# Substitutions in a minibinder against DinB

The binder covered a mixed surface on the damage-inducible protein DinB from Chloroflexota: a helical face, neighboring loops bearing aromatic and charged side chains, and a strand region with further aromatic rings. All structures and binding effects described here were computed, and none was measured.

Target sequence: MQNNTIDKMFEYNLWANTQLIKLCKGLSDEQLEMEAKGVFGKIHPTLVHLIQAEGGYLNRMTGKRPWAEDLDWENMSMSDLLEKATLSGNRLIEMASQVDPAIQHTVDYQGQPFHYFNWTVVLQALYHGIEHRTQIKILLTHLGVEHPNLSAWDYTESLSF

Starting binder, 63 residues: MKPSLEELQKTERFQKLYKEYKAKIQAAETVDEKTYQIYLLAVNFPGYYDDIDMFMRMKFVYN

The predicted pose of the binder on its target:
């Protein structure tokens, strides 16, 4: 594994996802029903969307998702989500620094071409995770559930002890 | 080989659910609420999630 900054960013991403899923595994059914204006949705759907999107980003860059295509995402347990997140997170670590960033993709949405690069997908994969983890942290704050900040400083500290 | 997104969009099941979620997306007040309805549509179609998610975002969110 190369020790470049992109590799470190996706190592962090996997760590942050798994820390958050493990915390959410301890929530009651009542806590999982929390909603708020300004966030994506409830915690479980947000985690499903976050992790499932990683497979989509990998598919856009490599042509393949890291799991079976027919998974029942709506009914996954937090343990199942953790397993799926570990697979997509590790594939992102392997691939994000290795793809040719300048390769361009074009998709047509009903006569409207949409152009993007591999570097666009890599950037989106990182930012998308940060955005949705933040929305979940907002819900946890509303619930009064103590949670880590999931900062890069927290990740670095987890490695140095 | 699974059908294309275009082939899926012609099915009665997709068209029924699309009509339902289109109305919910158009009634939603925020981008996050719209993308949540898109999520709810997309999870009905395993293997097409990222295709439906991006298609619907281009149609109802990024326009």
């Amino acid at each position: 594994m190369q020790n470049n900054t992109i590799d470190k960013m996706f190592e962090y991403n996997l760590w942050a996802n798994t820390q958050l899923i493990k915390l959410c595994k301890g929530l009651s059914d009542e806590q999982l029903e929390m909603e708020a204006k300004g966030v994506f949705g409830k915690i479980h759907p947000t985690l499903v969307h976050l992790i499932q999107a990683e497979g989509g980003y990998l598919n856009r860059m490599t042509g393949k998702r890291p799991w079976a295509e027919d998974l029942d995402w709506e009914n996954m347990s937090m343990s199942d989500l953790l397993e799926k997140a570990t697979l997509s997170g590790n594939r992102l670590i392997e691939m994000a620094s290795q793809v040719d960033p300048a390769i361009q993709h074009t998709v047509d949405y009903q006569g409207q071409p949409f152009h993007y690069f591999n570097w666009t997908v890599v950037l989106q994969a990182l930012y998308h995770g940060i955005e949705h983890r933040t929305q979940i942290k907002i819900l946890l704050t509303h619930l009064g559930v103590e949670h880590p900040n999931l900062s890069a400083w927290d990740y670095t500290e987890s490695l140095s002890f | 080989m699974k059908p294309s997104l275009e082939e899926l969009q012609k099915t009665e099941r997709f068209q029924k659910l699309y009509k339902e979620y289109k109305a919910k997306i158009q009634a939603a007040e925020t981008v996050d609420e719209k993308t949540y309805q898109i999520y709810l549509l997309a999870v009905n179609f395993p293997g097409y999630y990222d295709d439906i998610d991006m298609f619907m975002r281009m149609k109802f969110v990024y326009n």

In the starting model, the binder's third helix lay against target Phe40 and Pro45, while its fourth reached from target His49 and Arg65 to Tyr109 and Phe114. Each step was made from and compared with the current lead, initially this starting design.

## Step 1: p.Glu29Asn, p.Asp32Gln and p.Asp50His

Together, p.Glu29Asn, p.Asp32Gln and p.Asp50His were disfavored by the calculation and set aside. Binder Glu29 and Asp50 had formed salt bridges with target Lys37 and Arg65, respectively, and binder Asp32 had hydrogen-bonded to target Gln135. The variant could not be placed reliably on the target. Losing negative charge may have mattered, but no single substitution could be blamed.

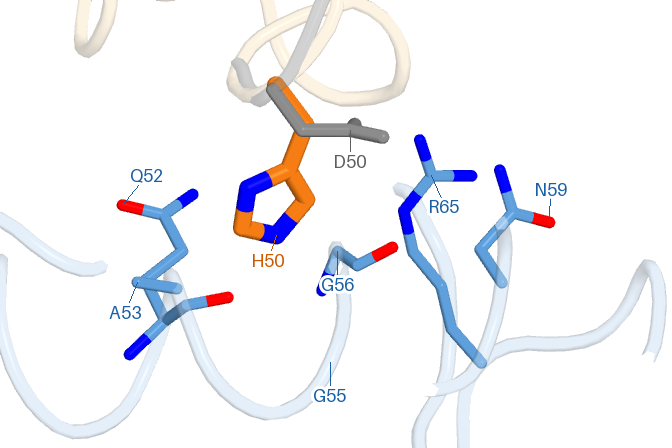
Binder p.Asp50His, overlaid on the earlier pose near target Gly56, Asn59 and Arg65, with the old side chain gray, the new one orange and target residues blue. These views use one predicted model apiece and draw its polar contacts as dashes; the text follows the consensus of the predictions, so the two can differ.

## Step 2: p.Asp50Leu

The predicted effect of p.Asp50Leu alone was negative, so the starting design remained the current lead. From helix 4, Asp50 had rested against target Gly56 while pairing with Arg65. Leucine has a similar branched shape but no charge, and it left the binding arrangement uncertain, suggesting that the carboxylate mattered.

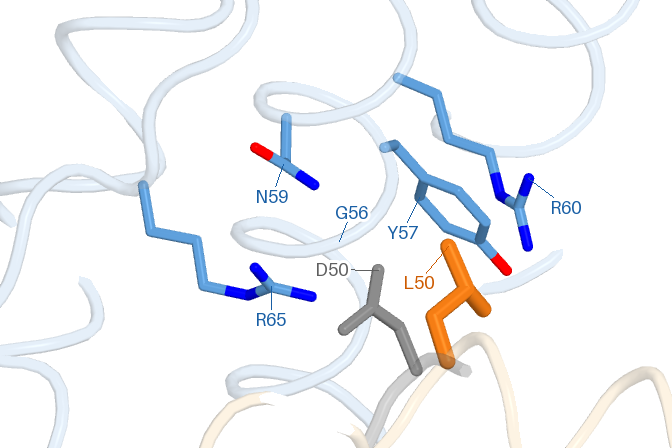
Binder p.Asp50Leu beside target Gly56, Arg60 and Arg65.

## Step 3: p.Tyr39Val

The calculation disfavored p.Tyr39Val, and it was dropped. The tyrosine, in binder helix 3, had lain against target Phe40, Pro45 and Val48; with valine, no dependable complex emerged. Valine is nonpolar and branches close to the backbone, which suits helices poorly, and either property might have contributed.

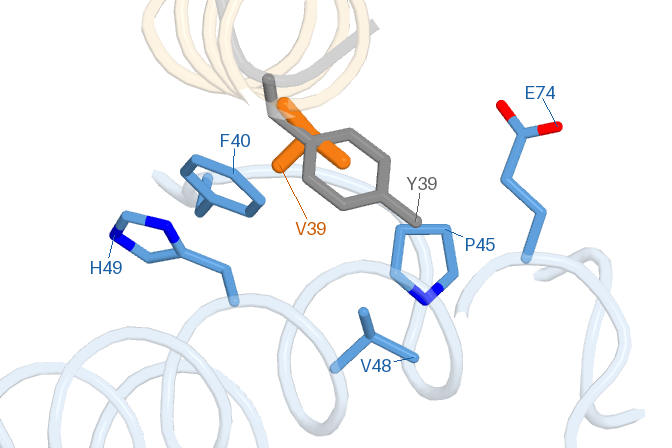
Binder p.Tyr39Val, overlaid on the earlier pose near target Phe40, Pro45 and Val48.

## Step 4: p.Phe55Met

The calculation strongly favored p.Phe55Met, and this variant became the current lead. Both side chains packed from helix 4 against target Tyr109 and Gln110, so the partners alone did not explain the gain. Flexible methionine may have let the helix settle better than a rigid ring did. Elsewhere, binder Pro46 met target Trp73, and backbone hydrogen bonds linked binder Gly47 to target Arg65 and binder Asp50 to target Arg60, although links to target Lys37 and Gln135 were lost.

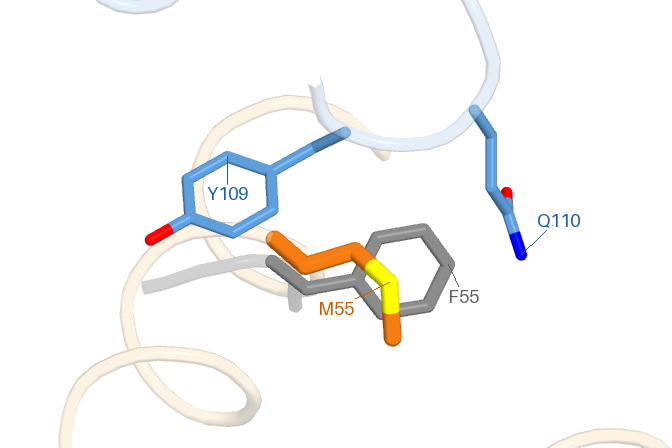
Binder p.Phe55Met with target Tyr109 and Gln110.

## Step 5: p.Asn44Lys

For p.Asn44Lys the predicted effect was negative, and the current lead stood. Asn44, in binder helix 3, had lacked a steady partner, whereas lysine formed a salt bridge with target Glu74. However, binder Leu5 lost its packing against target Tyr109, as did binder Pro46 against target Trp73. Those losses may have outweighed the new charge pair.

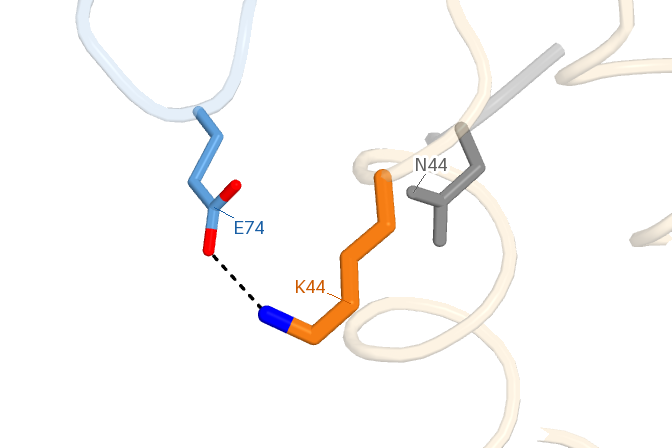
Binder p.Asn44Lys beside target Glu74.

## Step 6: p.Lys2Gly, p.Asp50Ile and p.Met55Leu

The combination of p.Lys2Gly, p.Asp50Ile and p.Met55Leu was strongly disfavored by the calculation and discarded. It removed the charges that had paired binder Lys2 with target Glu69 and binder Asp50 with target Arg65, and it reshaped the side chain facing target Tyr109. The binder's position became uncertain. This agreed with step 2, although the individual effects could not be separated.

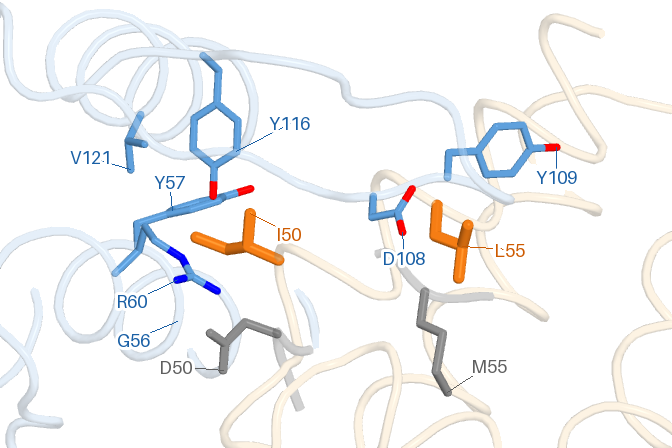
Binder p.Asp50Ile and p.Met55Leu with target Gly56, Arg60 and Tyr109.

## Step 7: p.Tyr39Ser

The predicted effect of p.Tyr39Ser was positive, and it joined Met55 in the current lead. Serine kept contact with target Phe40 and His49 while giving up Pro45 and Val48. Binder Tyr36 gained a hydrogen bond to the backbone of target Lys42, binder Val43 met target Trp73, and the salt bridge to target Lys37 returned. Since valine had been disfavored, smaller size alone was insufficient; a small, polar, unbranched side chain perhaps let helix 3 sit better.

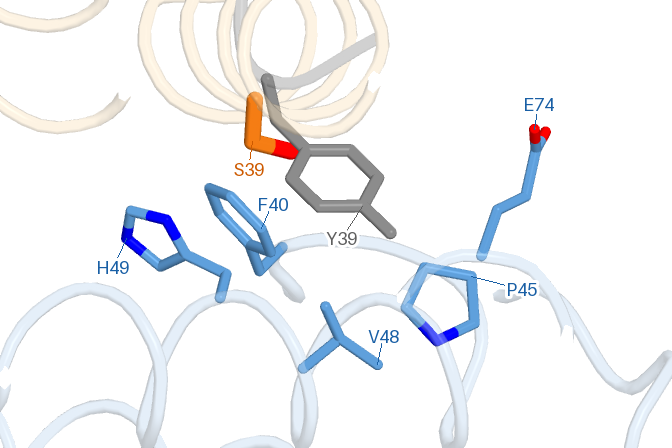
Binder p.Tyr39Ser among target Phe40, Pro45, Val48 and His49.

## Step 8: p.Tyr36Asp

The substitution p.Tyr36Asp had a large negative predicted effect and was not kept. This helix 3 tyrosine had covered target Phe40, Gly41 and Pro45 and hydrogen-bonded to the Lys42 backbone. Short, charged aspartate offers neither the broad surface nor the reach, which probably explains why no convincing placement was found.

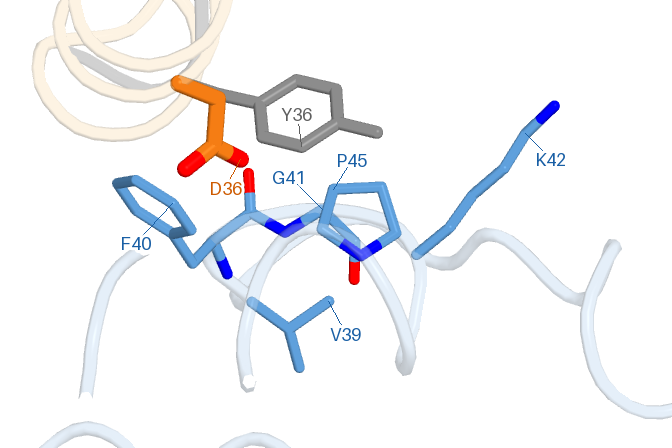
Binder p.Tyr36Asp, overlaid on the earlier pose near target Phe40, Lys42 and Pro45.

## Step 9: p.Lys59Gln

The calculation was essentially indifferent to p.Lys59Gln, so lysine stayed. Either side chain only grazed target Gln110, suggesting that this binder position contributed little to the interface.

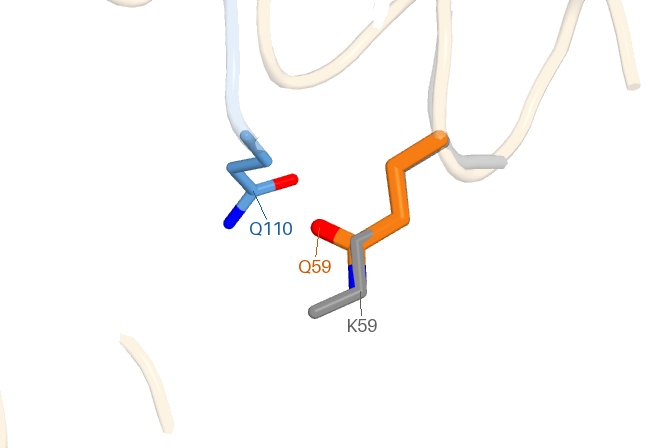
Binder p.Lys59Gln near target Gln110.

## Step 10: p.Gln26Leu, p.Thr35Gln and p.Asn44Lys

Together, p.Gln26Leu, p.Thr35Gln and p.Asn44Lys were favored by the calculation, and all three entered the current lead. Before and after, binder position 26 in helix 2 had no stable target partner, and position 35 in helix 3 merely brushed target Phe40. Binder Lys44 turned a marginal contact with target Glu74 into packing and a salt bridge. Yet that substitution alone had been disfavored in step 5, so its companions or the intervening Ser39 may have made the difference.

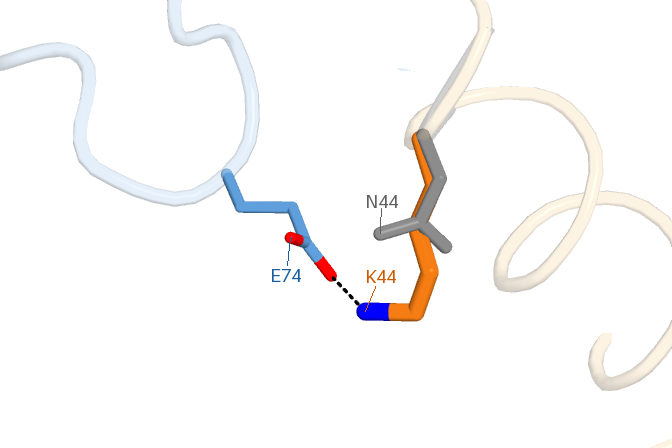
Binder p.Asn44Lys with target Glu74.

## Step 11: p.Met54Leu

With p.Met54Leu the predicted effect was negative, and methionine was retained. From helix 4, Met54 had touched both target Tyr109 and Phe114, whereas leucine reached only Tyr109. Binder Gln9 also lost a hydrogen bond to target Gln110. Spanning the rings apparently called for a long, flexible chain as well as hydrophobicity.

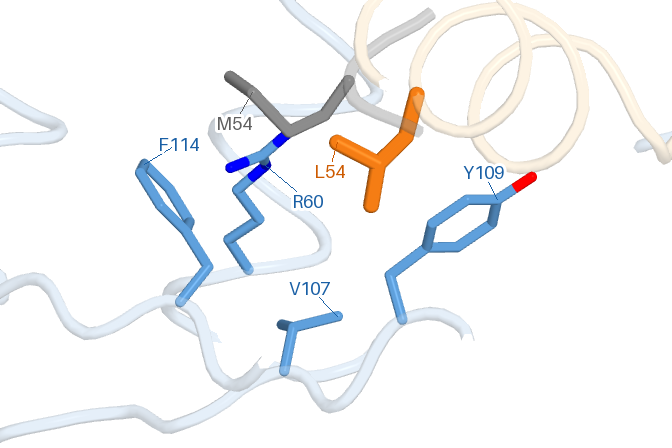
Binder p.Met54Leu beside target Tyr109 and Phe114.

## Step 12: p.Asp32Ile

The predicted effect of p.Asp32Ile was about neutral, leaving the current lead unchanged. This helix 3 position exchanged a hydrogen bond to target Gln135 for packing against target Val39 and Phe40. The polar and nonpolar interactions may have been of similar value.

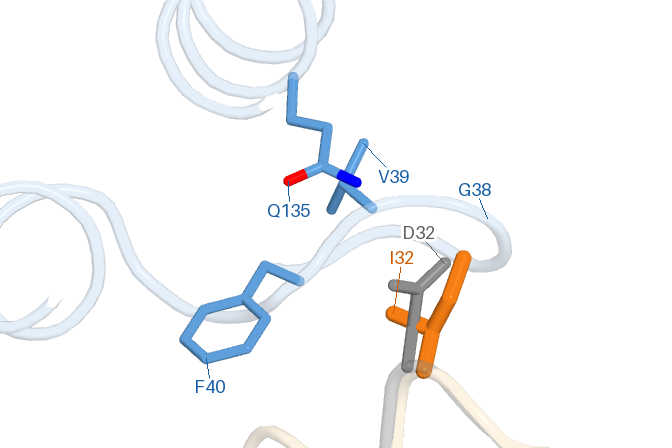
Binder p.Asp32Ile among target Val39, Phe40 and Gln135.

## Step 13: p.Asp50Gln

The calculation disfavored p.Asp50Gln, so aspartate stayed. Glutamine still lay against target Gly56 but lost the salt bridge to Arg65, the hydrogen bond to Asn59 and the backbone hydrogen bond with Arg60. Taken with the leucine result, this implied that neither polarity nor similar shape could replace a short, negatively charged side chain.

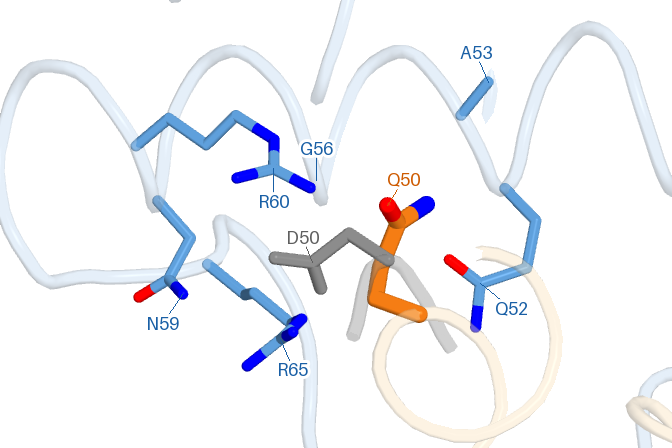
Binder p.Asp50Gln with target Gly56, Asn59, Arg60 and Arg65.

## Step 14: p.Asp51Tyr

Introducing p.Asp51Tyr had a negative predicted effect, and the variant was set aside. Asp51, in binder helix 4, had both packed against and hydrogen-bonded to target Tyr109. Tyrosine kept the packing but bonded instead to the backbone of target Asp108 and Gln110. Meanwhile, binder Leu5 left target Tyr109 and binder Gly47 lost its bond to target Arg65, perhaps the cost of accommodating the ring.

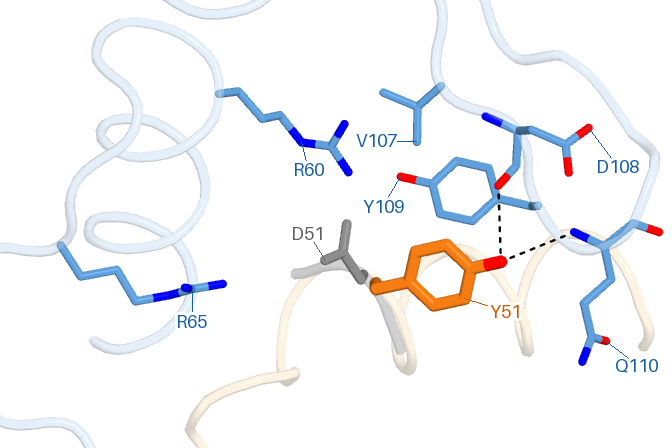
Binder p.Asp51Tyr near target Asp108, Tyr109 and Gln110.

## Step 15: p.Leu40Asp, p.Pro46Phe and p.Met54Leu

As a group, p.Leu40Asp, p.Pro46Phe and p.Met54Leu were strongly disfavored by the calculation, and none was kept. Binder Leu40 had skimmed target Pro45 and Glu74, the loop residue Pro46 had rested on target Trp73, and Met54 had spanned target Tyr109 and Phe114. The binder shifted, leaving none of the replacements in steady contact. Leucine at position 54 had already been disfavored alone; losing proline's rigidity may have added to the damage, but that was not tested separately.

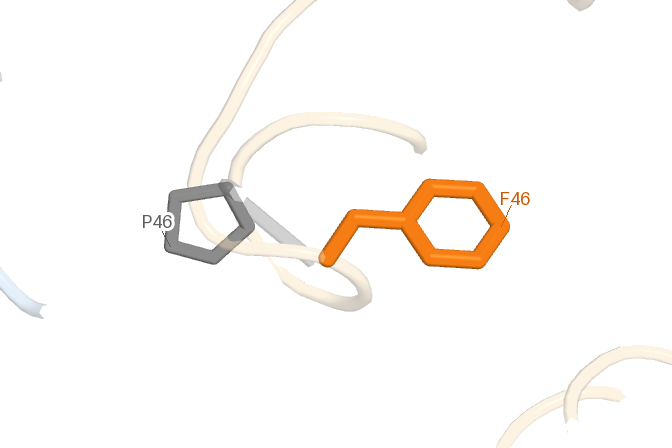
Binder p.Pro46Phe, with the old binder overlaid on the new pose and no target residue close enough to draw.

## Step 16: p.Met54Glu

The predicted effect of p.Met54Glu was negative, and the current lead was retained. Methionine's packing against target Tyr109 and Phe114 disappeared, and glutamate found no lasting partner. A carboxylate is costly to remove from water and probably suited this aromatic patch poorly.

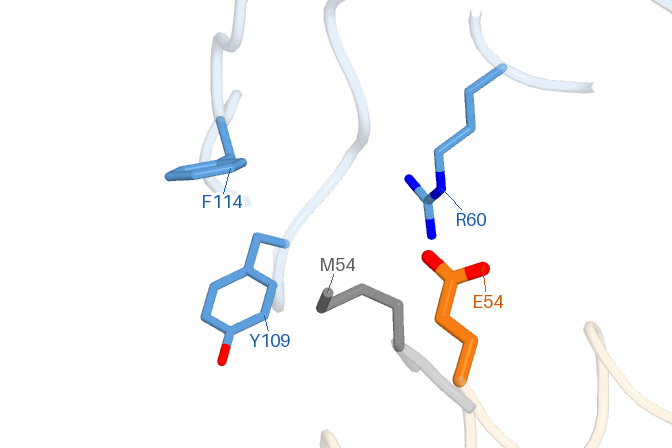
Binder p.Met54Glu with target Arg60, Tyr109 and Phe114.

## The final design and the target's preferences

The best design came from step 10 and carried p.Gln26Leu, p.Thr35Gln, p.Tyr39Ser, p.Asn44Lys and p.Phe55Met. The calculation strongly favored it over the start, and its interface was predicted with confidence.

Final binder: MKPSLEELQKTERFQKLYKEYKAKILAAETVDEKQYQISLLAVKFPGYYDDIDMMMRMKFVYN

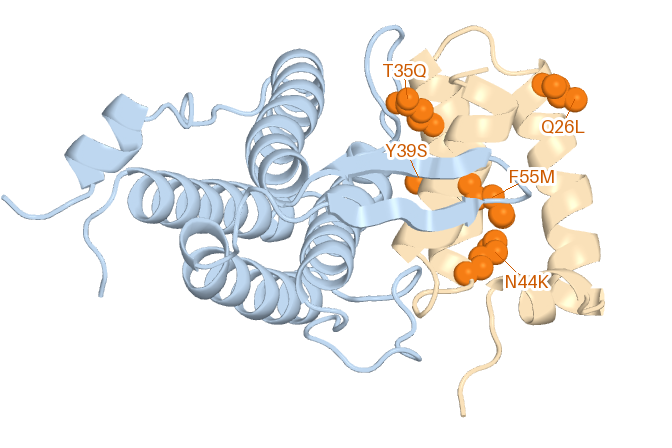
The final complex, with the target pale blue, the binder pale orange and side chains that differ from the start as orange spheres.

On binder helix 4, the predictions favored aspartate at position 50, facing target Asn59 and Arg65, and aspartate over tyrosine at 51. They also favored flexible, nonpolar methionines at binder positions 54 and 55, around target Tyr109. On helix 3, they favored an aromatic Tyr36 over target Phe40 and Pro45, with a small, polar serine at binder position 39. Binder positions 32 and 59 tolerated the single substitutions tried, while Lys44 was favored only within a combination.

By these predictions, a binder should avoid losing the charge at position 50, placing an acid at 36 or 54, or using valine at 39 or leucine at 54. A new salt bridge or hydrogen bond should also be weighed against the contacts lost elsewhere.